# Reading a Nanobody Interface, One Change at a Time

The target is a CMP/dCMP-type deaminase domain-containing protein from Synergistota.

Target sequence: MNKPQLILKAIKENLIPLTQKEVTAGNHVFGGLVLDKESCRVITAGSNNRQANPIYHGEIDTIQRFFADGDHPNPADCIFVASHDPCSMCISAISWAGFHEIWVLFGYDDVEKEFGMPVDIMMYKEVFGAEGATDYNKFFRKYYLKKEAAKQENAAELRKEIAEIEKLYGEMRVEDFDYPGM

Starting nanobody, numbered sequentially along the chain: QVKLEESGGGSVQAGGSLRLSCAASGHESDIVIMGWFRQVPGKEREGVARILTEYGVAWYADSVRDRFTISQDNAKNTVYLQMNSLKLEDTAIYYCTLIELLDVWGYRASRVWGQGTQVTVSS

Structures and binding outcomes here are both computed; none has been tested at the bench.

## 1. I33F

The first mutant carried a single change in CDR1, I33F. Binding to the target was examined for it, and the predicted result was a loss relative to the starting design, which stayed the current lead.

In the start, the binder's I33 rested against the target's P118, one greasy side chain on another. Phenylalanine is also greasy, but larger and flat. The model could not place F33 with any confidence, so there was no new contact to set against the old one. Perhaps the bigger ring did not fit readily where isoleucine had sat.

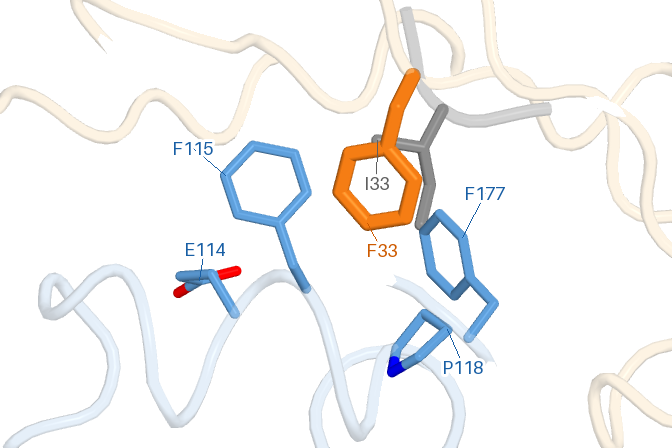
Close-up of I33F, with the old side chain in gray, the new one in orange, and the target's E114, F115, P118 and F177 in blue. The close-ups each come from a single predicted structure, whose polar contacts are dashed; a bond that most other predictions lack is treated as absent in the text.

## 2. Y107D

Next came a change in CDR3, Y107D. Its status: predicted affinity improved over the start, so this mutant became the current lead.

The binder's Y107 had lain against the target's G181, a residue with no side chain to grip. D107 instead formed a salt bridge with the target's R50. The whole pose shifted as well, and V57 in CDR2 picked up packing on the target's K125. A likely reason for the gain is charge: a negative aspartate suits a positive arginine. With the pose moving, though, that one bond may not be the whole story.

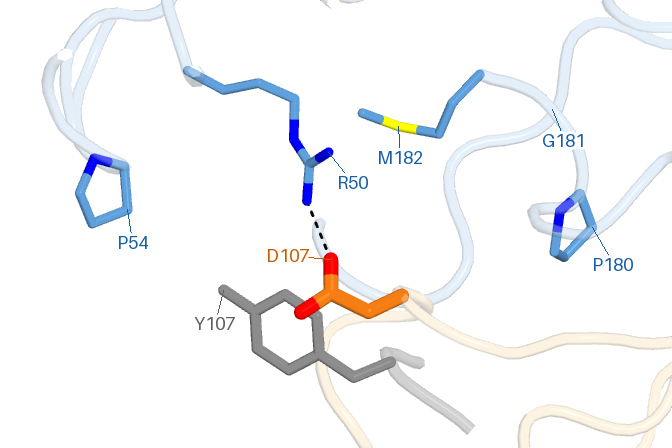
Close-up of Y107D, with the target's R50, P54, P180, G181 and M182 drawn.

## 3. W59N

The third mutant tested W59N, in CDR2, on top of D107. If this change were made, the binder's affinity for the target would probably be untouched, according to the prediction. The lead stayed as it was.

W59 had been busy: it hydrogen-bonded to the backbone of the target's Y108 and packed on D109, V111 and I121. N59 gave all that up for a hydrogen bond to D109. Meanwhile the binder's I33, F37 and R50 all came to pack on the target's F115. The polar asparagine suits the charged D109, and that, with the new neighbors on F115, may have offset the lost tryptophan surface.

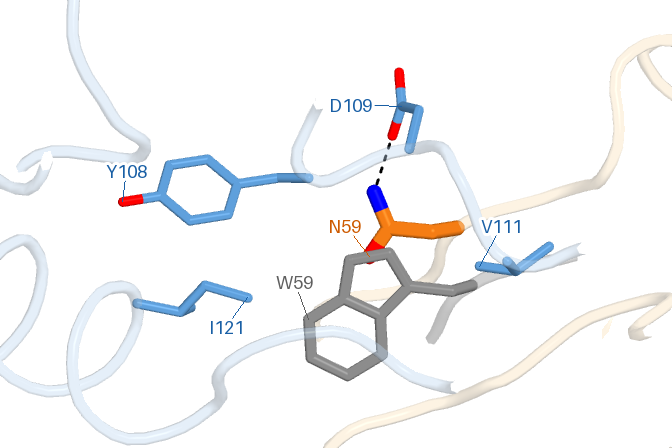
Close-up of W59N, with the target's Y108, D109, V111 and I121 drawn.

## 4. I33F, on the current lead

I33F came back, this time alongside D107. It was again binding to the target that was assessed, and this mutant was predicted to bind less strongly than the current lead, which was kept.

Here F33 could be placed, and it packed on the target's P118 just as I33 had. V32 also reached P118, and L52 reached I121. Against that, I31 lost M122, V57 lost I121, and W59 lost its hydrogen bond to the backbone of Y108. The larger ring may have crowded its neighbors, so that a contact kept at position 33 was paid for elsewhere in the interface.

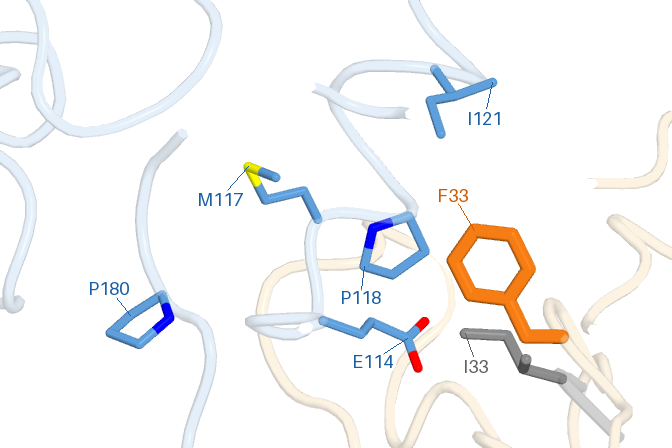
Close-up of I33F, with the target's E114, M117, P118, I121 and P180 drawn.

## 5. Y55V

This mutant made one change in CDR2, Y55V. It showed much poorer predicted binding, and the current lead held.

The binder's Y55 had packed on the target's M122, K125 and E126, and had also hydrogen-bonded to E126. V55 had no position the model could settle on. Valine is smaller and has no hydroxyl, so it could not replace that hydrogen bond, which probably accounts for part of the large drop.

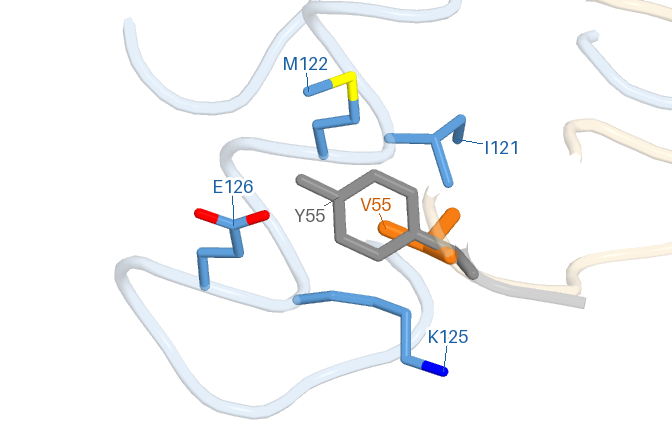
Close-up of Y55V, with the target's I121, M122, K125 and E126 drawn.

## 6. W59N and L101F

Two changes went in together here: W59N in CDR2 and L101F in CDR3. Binding to the target was examined for the pair, and the predicted result was a gain over the current lead. Both changes were carried forward, beside D107.

N59 behaved as it had alone, trading the tryptophan's contacts for a hydrogen bond to the target's D109, again with I33, F37 and R50 packing on F115. What was new was F101. L101 had touched only the target's P118, while F101 packed on both P118 and Y179. Since W59N by itself had come out level against this same lead, the gain probably owes most to L101F, whose larger aromatic ring covers more greasy surface.

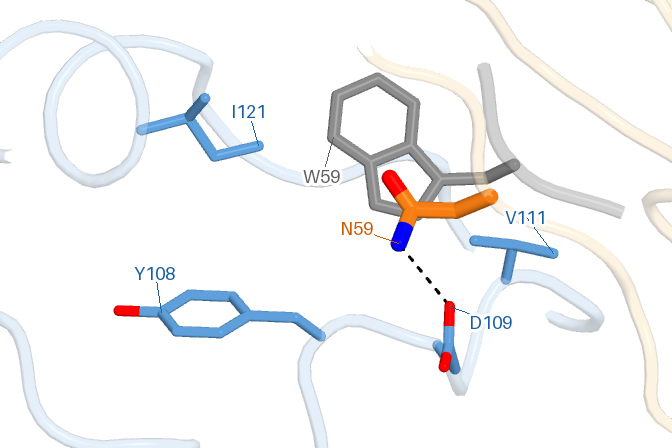
Close-up of W59N, with the target's Y108, D109, V111 and I121 drawn.

## 7. R50E

The change was R50E, in CDR2, a full reversal of charge. Its status: predicted affinity retained from the current lead, with no improvement to carry forward.

The binder's R50 had packed on the target's F115. E50 packed on V111, E114 and F115, but sat close to E114, which carries the same negative charge. Nearby, I33 let go of P118, and the backbone pairing between G47 and E112 was reduced to a single hydrogen bond. L52, in turn, gained F115. Like charges should repel, so parity is a little surprising; the extra packing may have made up for it.

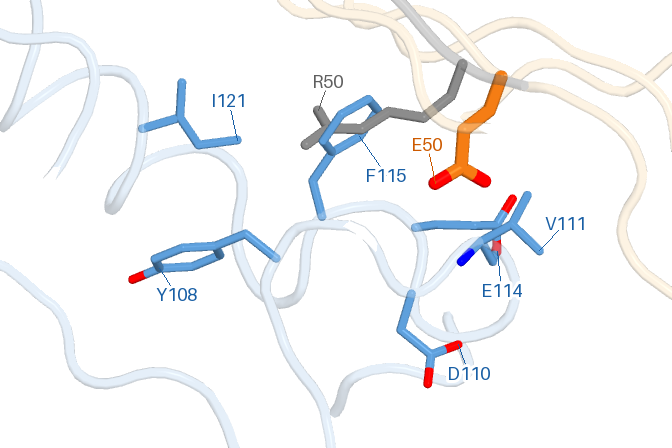
Close-up of R50E, with the target's Y108, D110, V111, E114, F115 and I121 drawn.

## 8. I31L and W105F

This mutant paired I31L in CDR1 with W105F in CDR3. If both were made, binding to the target would probably be compromised, the prediction said, and the lead was unchanged.

L31 kept what I31 had, packing on the target's P118 and M122. W105 had packed on V119 and M182, but F105 kept only V119. The binder's I33 also lost P118. Phenylalanine is smaller than tryptophan, which may explain the shorter reach, but the two changes came together and neither can be blamed alone.

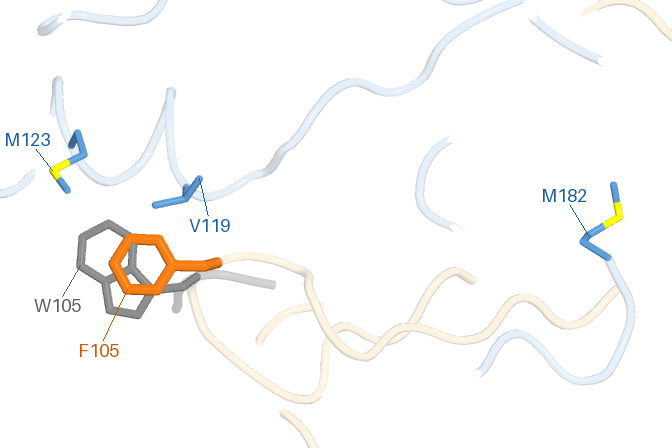
Close-up of W105F, with the target's V119, M123 and M182 drawn.

## 9. I31T and S110W

Another pair followed: I31T in CDR1 and S110W in CDR3. Binding to the target was assessed once more, and the mutant was predicted to bind as strongly as the current lead. Neither change was kept.

T31 still packed on the target's P118 and M122, as I31 had. S110 had made no lasting contact, and the large W110 only grazed F177. The binder's R50 gained V111, and A109 gained F177. A big aromatic side chain earns little where it finds so little surface to cover, which would fit the level result.

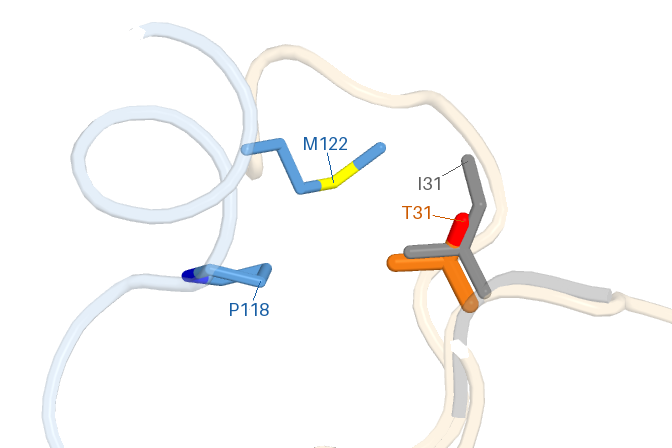
Close-up of I31T, with the target's P118 and M122 drawn.

## 10. R111Y

The next change, R111Y, was near the end of CDR3. This mutant showed poorer predicted binding, and the lead stayed in place.

The binder's R111 had held a salt bridge with the target's E114 and packed on D176. Y111 packed on D178 and Y179 instead. Elsewhere, R65 lost its salt bridge with D109, and T97 lost F115. Tyrosine carries no positive charge to answer E114, and that is the likeliest reason for the loss.

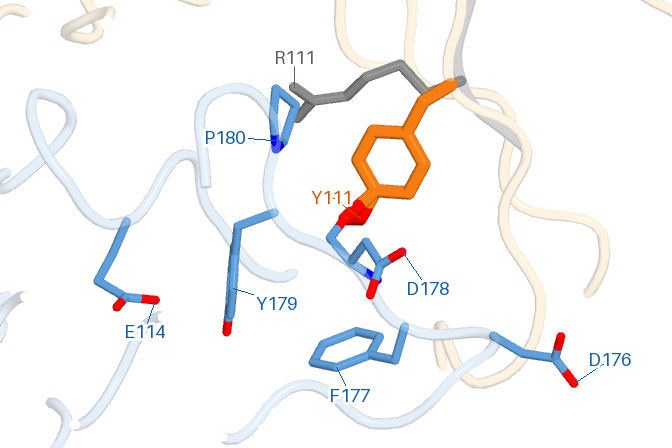
Close-up of R111Y, with the target's E114, D176, F177, D178, Y179 and P180 drawn.

## 11. R50K

Position 50 in CDR2 was revisited with R50K. Binding to the target was examined, and the predicted result was a gain over the current lead, so K50 joined D107, N59 and F101.

Arginine had packed on the target's F115 and nothing more. K50 packed on F115 and V111, and its side chain hydrogen-bonded to the backbone of F115. Neither arginine nor glutamate had shown that bond at this stage, so it may be what set lysine apart.

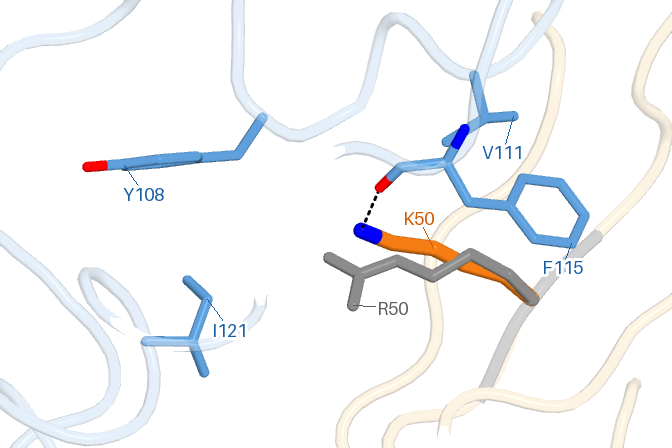
Close-up of R50K, with the target's Y108, V111, F115 and I121 drawn.

## 12. M34Y

This change was M34Y, in CDR1. Its status: predicted affinity greatly diminished versus the current lead, which was retained.

M34 had only brushed the target's F115, and Y34 made no lasting contact at all. The damage showed around it: F37 lost K113, and the backbone pairing between the binder's G47 and the target's E112 disappeared. K50 did gain hydrogen bonds to the backbone of Y108 and D110, evidently not enough to compensate. A bulkier, more polar side chain may have disturbed its neighbors inside the binder.

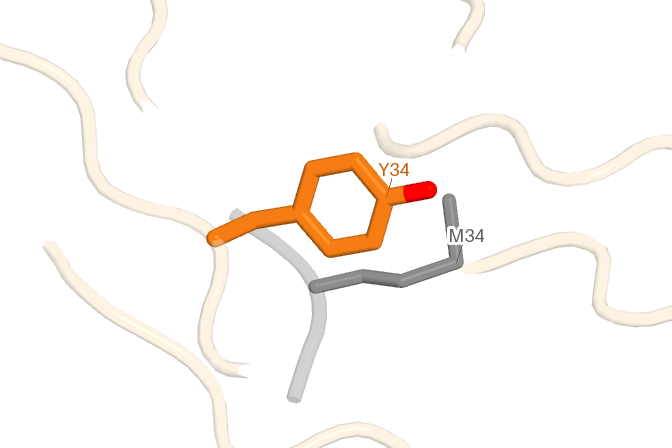
Close-up of M34Y, where no target residue is close enough to be drawn.

## 13. Y55L

Back in CDR2, the change was Y55L. If it were made, binding to the target would probably be badly compromised, by the prediction. The lead did not move.

L55 still packed on the target's M122 and K125, but lost both the packing and the hydrogen bond that Y55 had made with E126. F37 also lost K113, L52 lost I121, and the pairing of G47 with E112 went. Leucine is greasy enough for M122 but cannot hydrogen-bond through its side chain, which fits the earlier result with valine.

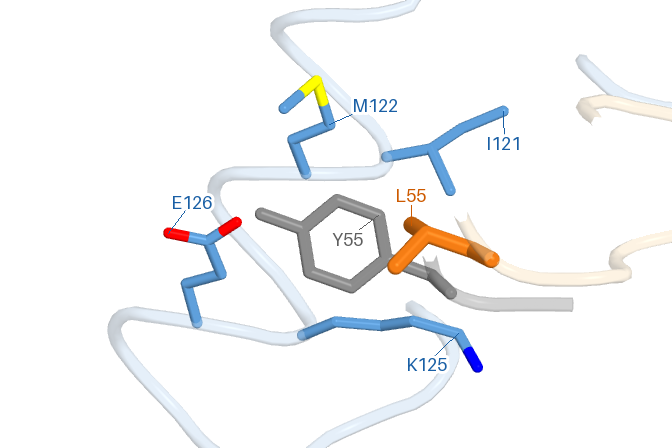
Close-up of Y55L, with the target's I121, M122, K125 and E126 drawn.

## 14. W105F and A109I

Two CDR3 changes were combined, W105F and A109I. Binding to the target was assessed, and the mutant was predicted to bind far less strongly than the current lead, which was kept.

The contacts explain little of this. F105 kept the target's V119 and added M123. A109 had grazed D178 and Y179, while I109 grazed D176 and F177. The one packing contact lost elsewhere was A61 on E112. Nothing there matches the size of the drop, and the pair cannot be split.

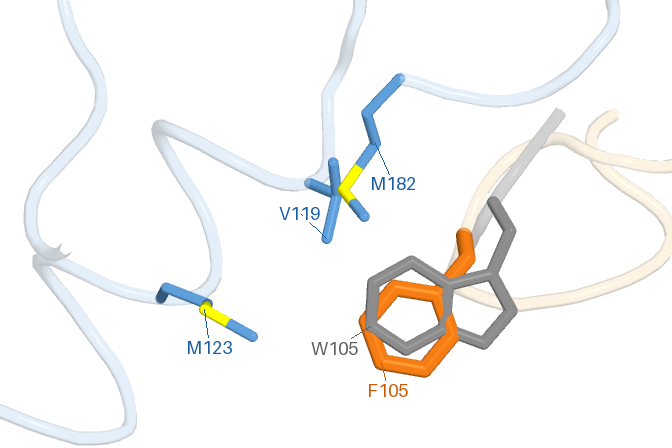
Close-up of W105F, with the target's V119, M123 and M182 drawn.

## 15. I31V, I33Y, Y55F and V104I

Four changes arrived at once: I31V and I33Y in CDR1, Y55F in CDR2 and V104I in CDR3. The mutant showed much poorer predicted binding, and none of them was kept.

Y33 did well locally, packing on the target's F115 and P118 and hydrogen-bonding to the backbone of G116. V31, however, kept P118 but lost M122, and I104 merely grazed M122, where V104 had packed. F55 kept M122 and K125 but lost E126. The pose shifted too. Phenylalanine lacks tyrosine's hydroxyl, so the missing bond to E126 is a plausible contributor, though four changes together leave the blame shared.

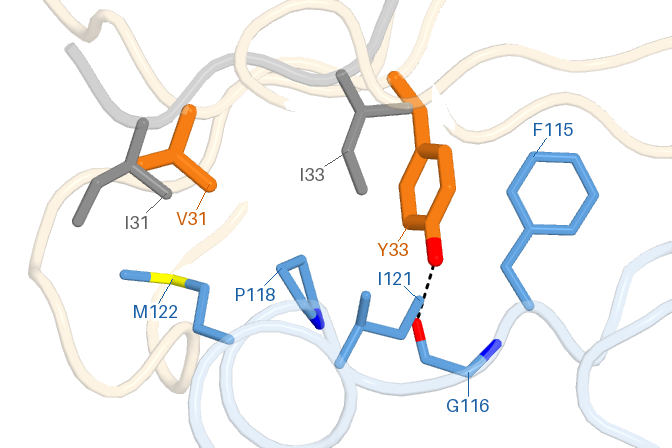
Close-up of I33Y and I31V, with the target's F115, G116, P118, I121 and M122 drawn.

## 16. L52S and I99M

This mutant joined L52S in CDR2 to I99M in CDR3. Binding to the target was examined, and the predicted result was a large loss relative to the current lead, which remained.

L52 had packed on the target's P118 and I121, and I99 on F115 and Y179. Neither S52 nor M99 could be placed reliably. Serine is small and polar, a poor stand-in for leucine against greasy neighbors, but the share due to each change is unknown.

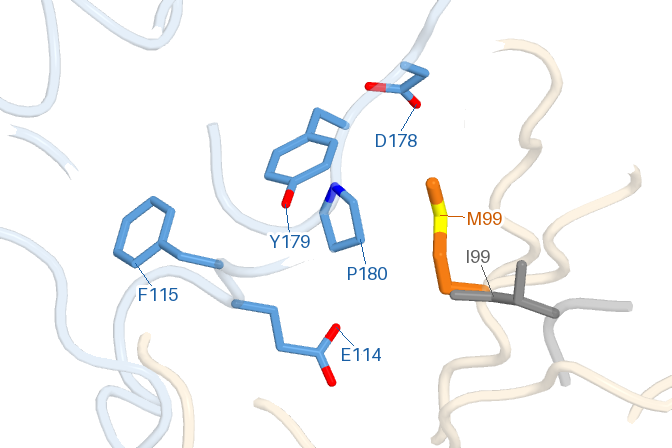
Close-up of I99M, with the target's E114, F115, D178, Y179 and P180 drawn.

## 17. D30S, I33F, D107Y and S110K

Four changes again: D30S and I33F in CDR1, D107Y and S110K in CDR3. D107Y restored the starting residue. Status of the set: predicted affinity improved over the current lead, and all four were carried forward.

F33 now packed on the target's F115, M117, P118 and I121, where I33 had touched only F115. D107's salt bridge with the target's R50 gave way to a hydrogen bond from Y107 to that same arginine, with packing on R50, D176 and F177. The backbones of G106 and Y107 paired with the target's 178–179 stretch, and A109's backbone bonded to D178. Positions 30 and 110 made no lasting contact before or after. The broader aromatic contact may have helped, but no mutant separates the four.

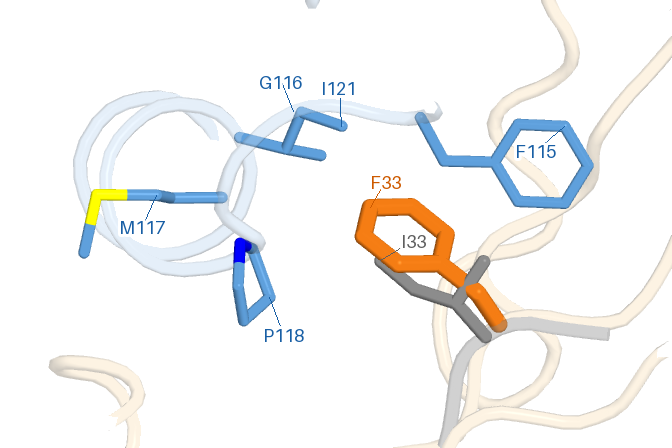
Close-up of I33F, with the target's F115, G116, M117, P118 and I121 drawn.

## The design that came out ahead

This last mutant was the overall best, predicted to bind far better than the start. It differs from the start by D30S, I33F, R50K, W59N, L101F and S110K.

Final design: QVKLEESGGGSVQAGGSLRLSCAASGHESSIVFMGWFRQVPGKEREGVAKILTEYGVANYADSVRDRFTISQDNAKNTVYLQMNSLKLEDTAIYYCTLIEFLDVWGYRAKRVWGQGTQVTVSS

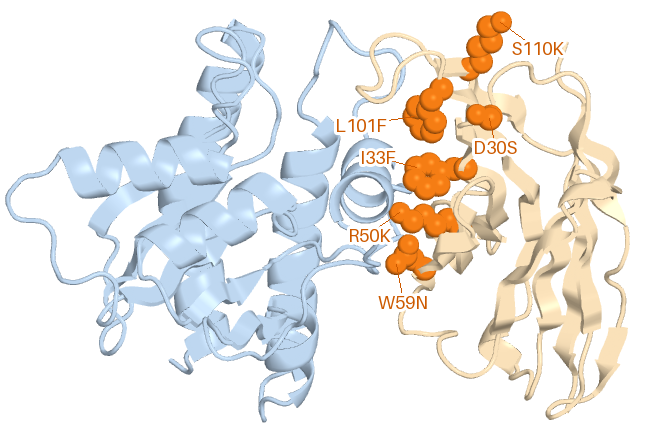
The whole final complex, with the target in pale blue, the binder in pale orange, and the side chains that differ from the start as orange spheres.

## What this target wants from a binder

The predictions favor a greasy center bordered by well-placed polar and charged groups. Y55 is the clearest case: it packs on the target's M122 and K125 and hydrogen-bonds to E126. Valine and leucine each fared far worse there, and phenylalanine did so within a group. The advice is to keep the tyrosine.

Position 50 favors lysine, which reaches the backbone of F115; arginine and glutamate came out level with each other, behind it. Position 111 favors a positive charge facing E114. Position 59 tolerates either tryptophan or asparagine, by different contacts.

Around P118, I121, F115 and Y179, greasy side chains look best: F101 probably helped, and L52 and I99 are worth keeping, although they were only changed together. Position 33 depends on its surroundings, since phenylalanine lost twice alone and then featured in the best design. Position 107 is similar: aspartate and tyrosine each appeared in a gain, both engaging the target's R50.

What to avoid is tyrosine at 34, and probably phenylalanine in place of W105, which fared worse in both pairs that carried it. Large side chains at 110 promise little, as W110 found almost nothing to hold.